# A minibinder against GreA

A leucine on a surface loop of transcription elongation factor GreA, from Betaproteobacteria, meets two helices of a 94-residue minibinder, with a lysine beside it offering a positive charge. All structures and binding effects described here are computed, not measured.

Target sequence, possibly a single domain: MEGKLSAAQIIDPTQLDAGGKVVFGATVDLEDENSGDAVTYQIVGEDEADLKQGLINVSSPIARALIGKEEGDTAEVQAPGGVRRYEVVAVRYI

Starting binder: SSERSAAETAALLRIGQDLIEEVLRDPERLRSEGPASVVRDALRRIYDEMDREEPDAPNKDIILDIVGYSLVSRLGLPPEAADRIVEEVLRERQ

That leucine and lysine are the target's L51 and K52. The binder's helix 1 runs past them, while helix 4 places I66 against target Y41, L51, I56 and I62. Each step edits the current lead, initially the starting binder.

## Helix 1 and its neighbors

Step 1 is S5→Q. The binder's S5, in helix 1, rests on target D37 and hydrogen-bonds to the backbone of A38. With this edit, the complex is predicted to be less stable. Glutamine still touches D37 but loses the hydrogen bond, probably because it is too long for so close a partner.

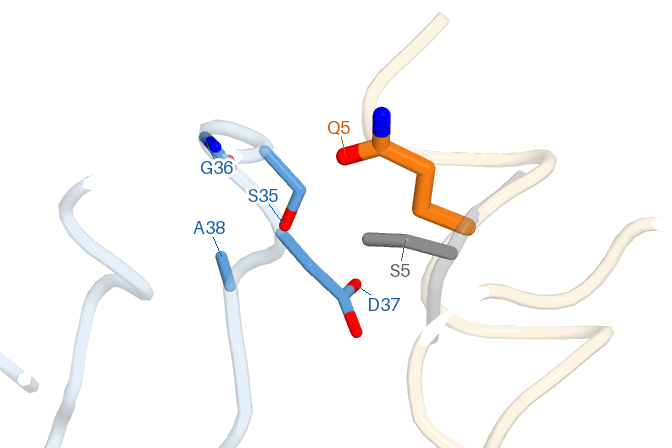
S5→Q near target D37 and A38, with the old side chain gray, the new one orange and target residues blue. These views use one predicted model apiece and draw its polar contacts as dashes; a bond that most other predictions lack is treated as absent in the text.

Step 2 is L13→M/L90→V. L13 in helix 1 lies against target L51, and L90 in helix 5 against target P80. In the modelled complex, the variant binds about as favorably as the current lead, which stays. Both contacts survive and methionine also reaches target Y41, but binder E21 loses its salt bridge to K52 and binder I66 leaves L51. Gains and losses may cancel.

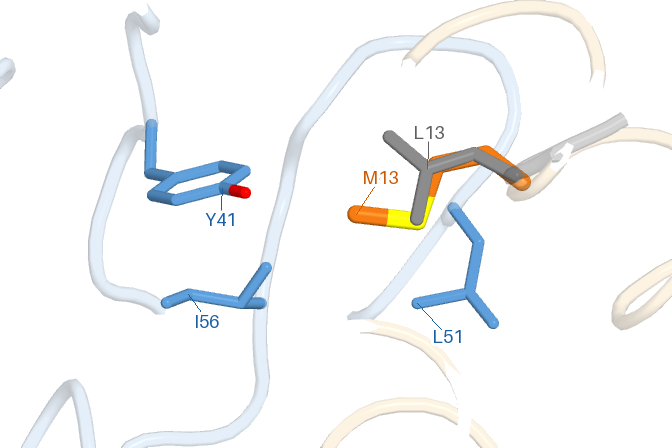
L13→M with target Y41, L51 and I56.

Step 3 is L13→I/Y69→I. L13 contacts target L51, while Y69 in helix 4 covers target S59, S60 and P61. Carrying both edits, the design is predicted to be a far weaker binder. It cannot be placed reliably on the target. Branched isoleucine may replace the flat ring poorly or fit badly at position 13, and the two effects cannot be separated.

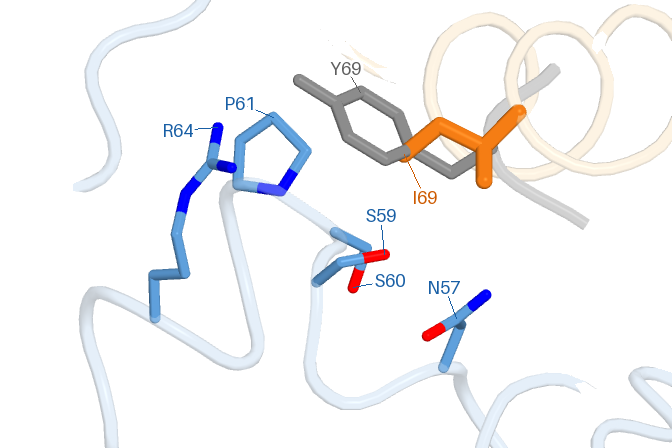
Y69→I beside target S59, S60 and P61.

Step 4 is S5→A/D61→S. S5 bonds to the target's A38 backbone. D61, in helix 4, touches target P80, hydrogen-bonds to the G81 backbone and forms a salt bridge with R84. Incorporating the pair is expected to reduce affinity sharply. Alanine has no hydroxyl for A38, and S61 makes no lasting contact, so weakening two edges of the interface at once is the likely cause.

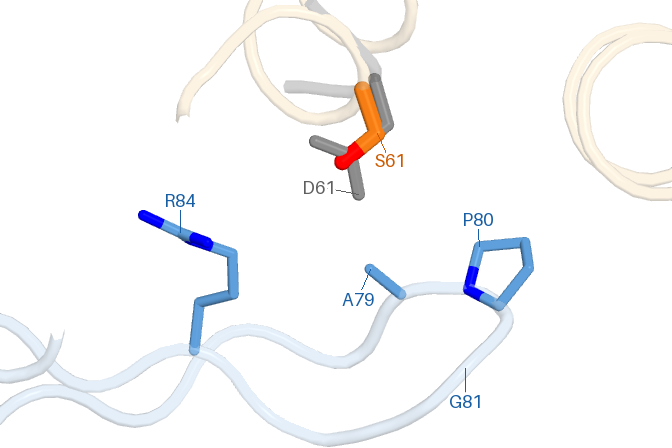
D61→S near target P80, G81 and R84.

## Helix 4 and the flanking contacts

Step 5 is D65→Q. D65, in helix 4, sits against target P61 and P80. The predicted result is greatly improved binding, and the variant becomes the current lead. Glutamine keeps the P61 contact and hydrogen-bonds to the target's Q78 backbone. Binder I62 now reaches target V77, and binder S73 reaches E46. A longer, neutral side chain able to donate a hydrogen bond probably suits this proline-lined spot better than a carboxylate.

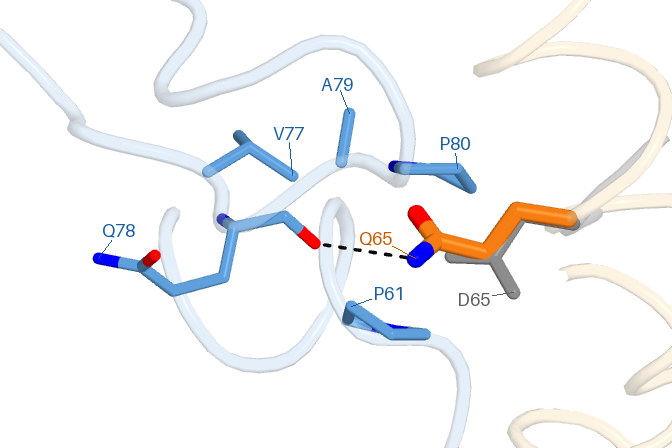
D65→Q among target P61, Q78 and P80.

Step 6 is D18→E/I62→Y. D18 in helix 1 pairs with target K52, and the binder's I62 in helix 4 nestles against target V77 and A79. With these edits, the modelled complex is much less stable. No dependable binding arrangement emerges. Glutamate preserves the charge, so crowding by the bulky tyrosine is the likelier explanation, though unproven.

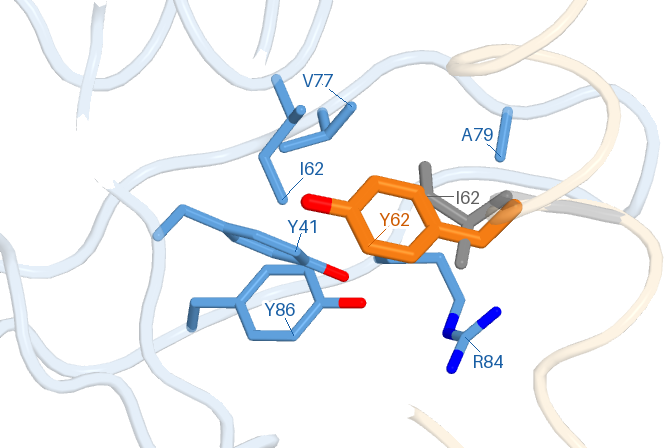
I62→Y, overlaid on the earlier design's pose, near target V77, A79 and R84.

Step 7 is L13→R/D61→T. L13 touches target L51, and D61 engages target P80, G81 and R84. The variant is computed to bind far less favorably than the current lead. Its position on the target is again uncertain. Arginine brings a positive charge to a nonpolar contact near target K52, while threonine gives up the charge that pairs with R84. Either could contribute.

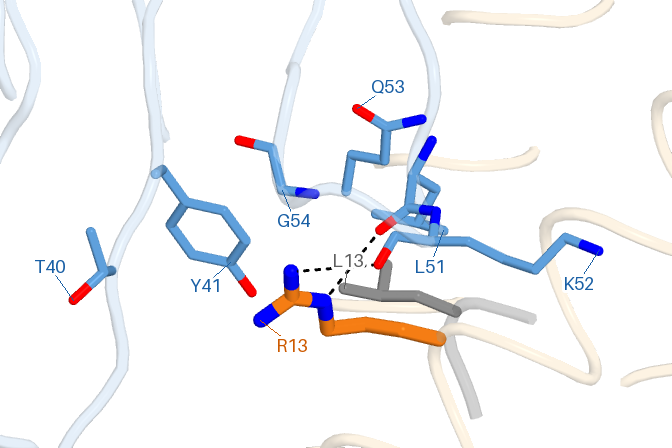
L13→R near target Y41, L51 and K52.

## The rim of the interface

Step 8 is G68→A/P79→D. Neither G68 in helix 4 nor P79 in helix 5 holds a steady contact with the target. Carrying both, the design is predicted to be a stronger binder, and it becomes the current lead. A68 still makes no lasting contact and D79 only grazes target S59 and R64, while binder Q65 and V86 regain contact with P80. The new side chains' contacts explain little, although alanine may steady helix 4 better than glycine.

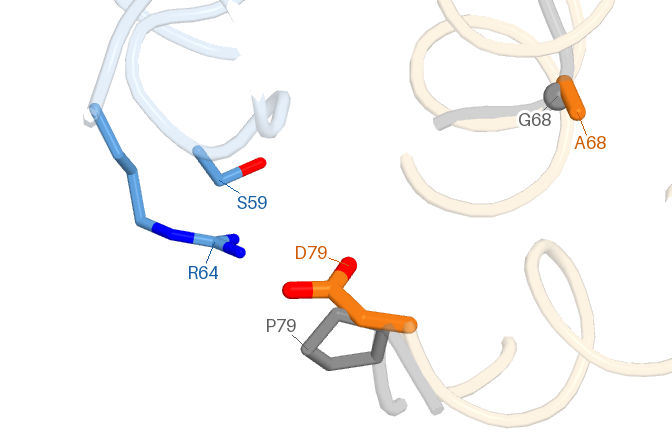
G68→A/P79→D with target S59 and R64.

Step 9 is A6→R/P58→T. A6 in helix 1 just brushes target A38, and P58, in a binder loop, hydrogen-bonds through its backbone to target R84. Incorporating the pair is expected to boost affinity, and both edits carry forward. Arginine lies along A38 and hydrogen-bonds to target T40, while T58 retains the backbone bond. The added grip on the target's strand is a plausible reason, but the loop edit may also help.

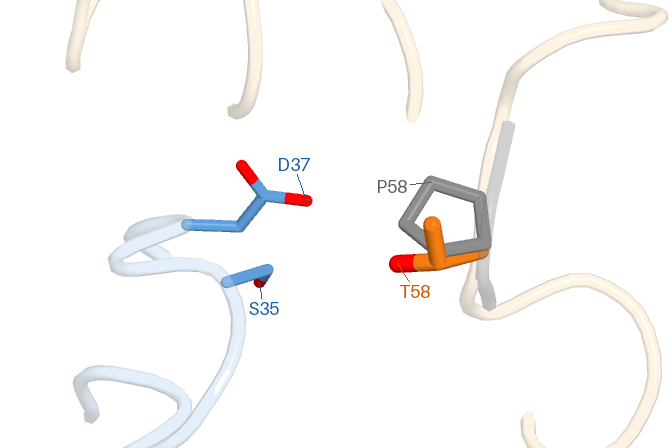
P58→T with target S35 and D37.

## Around the target's P80 loop

Step 10 is Q65→D. Q65 contacts target P61 and P80 and bonds to the Q78 backbone. The predicted result is poorer binding. Aspartate touches both prolines but loses the hydrogen bond, and binder I62 slips off target V77. This single reversal supports the reading of step 5.

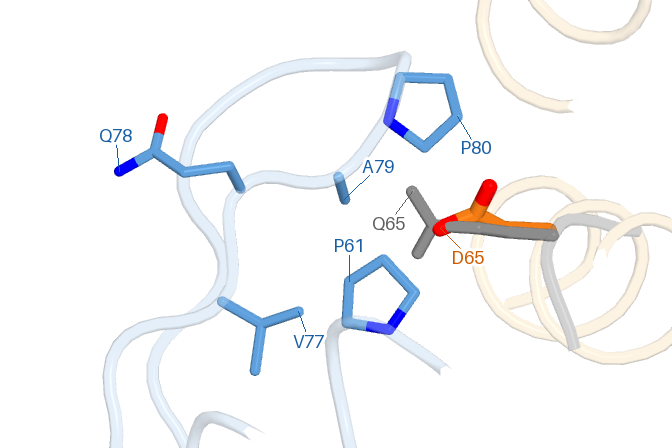
Q65→D near target P61, Q78 and P80.

Step 11 is L13→Y/D61→F. L13 rests on target L51, and D61 bridges target P80, G81 and R84. With both aromatics, the complex is predicted to be far less stable. Y13 keeps L51 and adds a hydrogen bond to target Y41. F61 lies on A79 and P80 without the old polar bonds, and binder D56 pairs with R84 instead. Binder T9 loses its packing on V39, and Q17 its packing on L51, suggesting that the added bulk unseats helix 1.

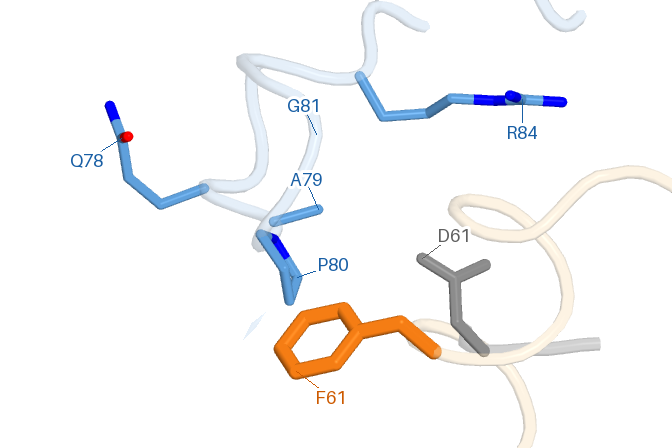
D61→F beside target A79, P80 and R84.

Step 12 is S5→D/Q65→N. S5 touches target D37 and bonds to the A38 backbone, while Q65 bonds to the Q78 backbone. In the model, the variant binds less favorably than the current lead. D5 keeps its hydrogen bond but sets a negative charge beside D37. Asparagine seems too short to reach Q78, and binder I62 again leaves V77. Both edits plausibly cost something.

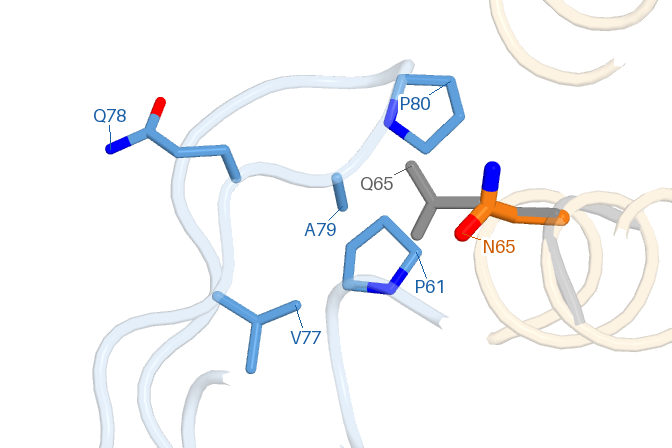
Q65→N near target P61, Q78 and P80.

Step 13 is D61→T/L90→I. Both old residues touch target P80, and D61 also bonds to G81 and R84. Carrying these edits, the design is predicted to bind much like the current lead, which stays. Both replacements keep P80, though threonine makes neither polar bond. The salt bridge therefore looks dispensable here, which casts more suspicion on L13→R in step 7, although that step used an earlier lead.

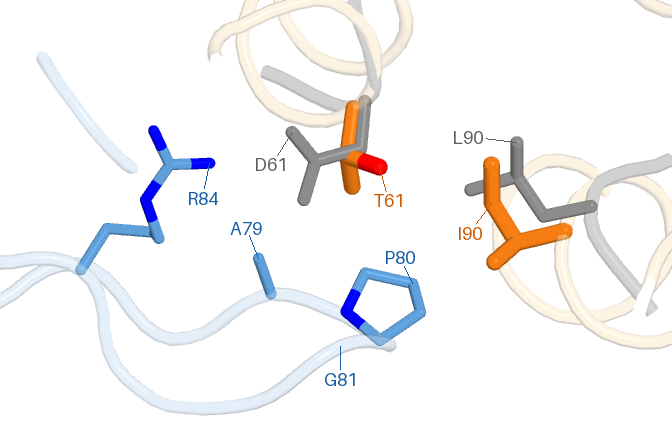
D61→T/L90→I around target P80, G81 and R84.

## Polar contacts at the edges

Step 14 is R6→S/E21→Y. In helix 1, R6 engages target A38 and T40, and E21 forms a salt bridge with target K52. Incorporating the pair is expected to reduce affinity. Serine hardly reaches A38, and tyrosine only skims target D50 and K52. Two polar links disappear together, so neither can take the blame alone.

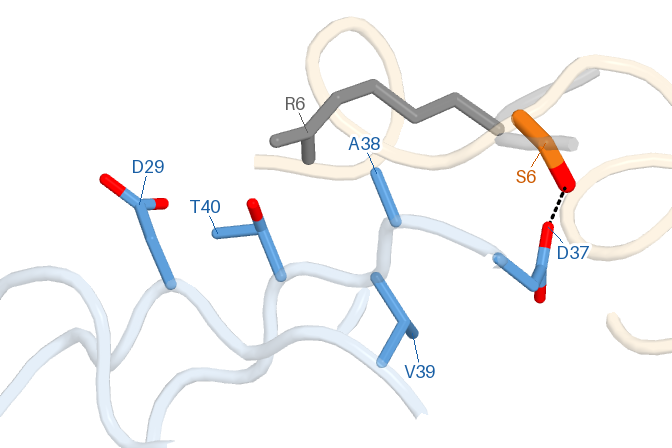
R6→S near target A38, V39 and T40.

Step 15 is T58→S. The binder's T58 hydrogen-bonds through its backbone to target R84. The prediction is essentially unchanged binding, and the current lead stays. Serine keeps the bond, as one would expect of a main-chain contact. Elsewhere, binder S73 loses its hydrogen bond to target E46 at no evident cost.

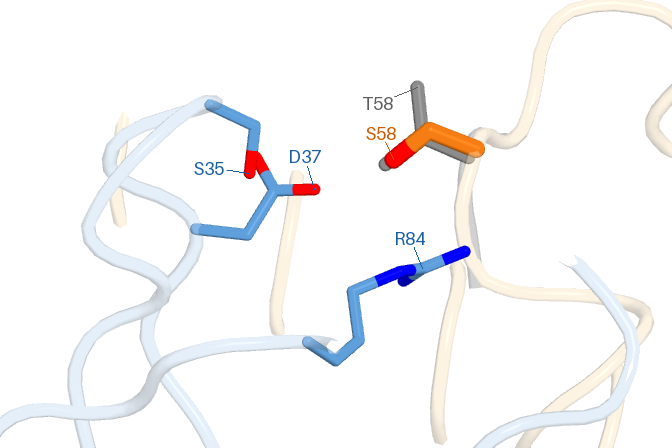
T58→S with target S35, D37 and R84.

Step 16 is S73→A. S73, in helix 4, hydrogen-bonds to target E46. With alanine there, the modelled complex is about as stable as before, and the edit is not kept. Alanine still touches E46, so the hydrogen bond probably adds little.

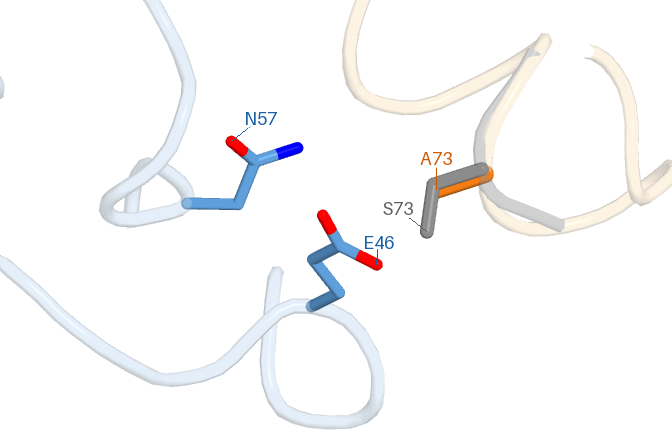
S73→A beside target E46 and N57.

## What the target wants

The best design is the lead from step 9, carrying A6→R/P58→T/D65→Q/G68→A/P79→D. It is predicted to bind far better than the starting binder, with a confidently modelled interface.

Final binder: SSERSRAETAALLRIGQDLIEEVLRDPERLRSEGPASVVRDALRRIYDEMDREEPDATNKDIILQIVAYSLVSRLGLPDEAADRIVEEVLRERQ

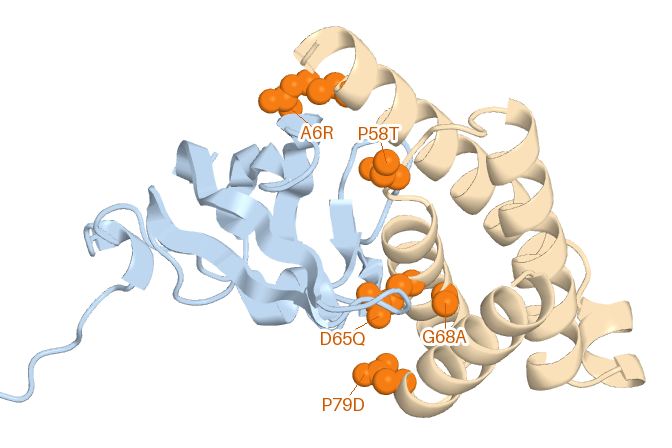
The final complex, with the target pale blue, the binder pale orange and side chains that differ from the start shown as orange spheres.

The predictions most clearly favor glutamine at binder position 65, long enough to reach the target's Q78 backbone. They favor a short hydrogen-bonding residue at position 5, ideally uncharged beside target D37. Arginine at 6, threonine at 58, alanine at 68 and aspartate at 79 help as parts of pairs.

The modelled core is nonpolar: binder L13, I66 and V67 surround target L51, binder I62 meets V77 and A79, and Y69 covers target S59 to P61. Position 13 accepts leucine or methionine. Binder D18 and E21 complement target K52, and D61 or T61 maintains contact with P80. Positions 58, 73 and 90 tolerate conservative swaps.

The predictions argue against shortening Q65 or lengthening S5. They also disfavor aromatics at 13, 61 or 62, arginine or isoleucine at 13, serine at 61 and isoleucine at 69, although each of these was seen only alongside another edit.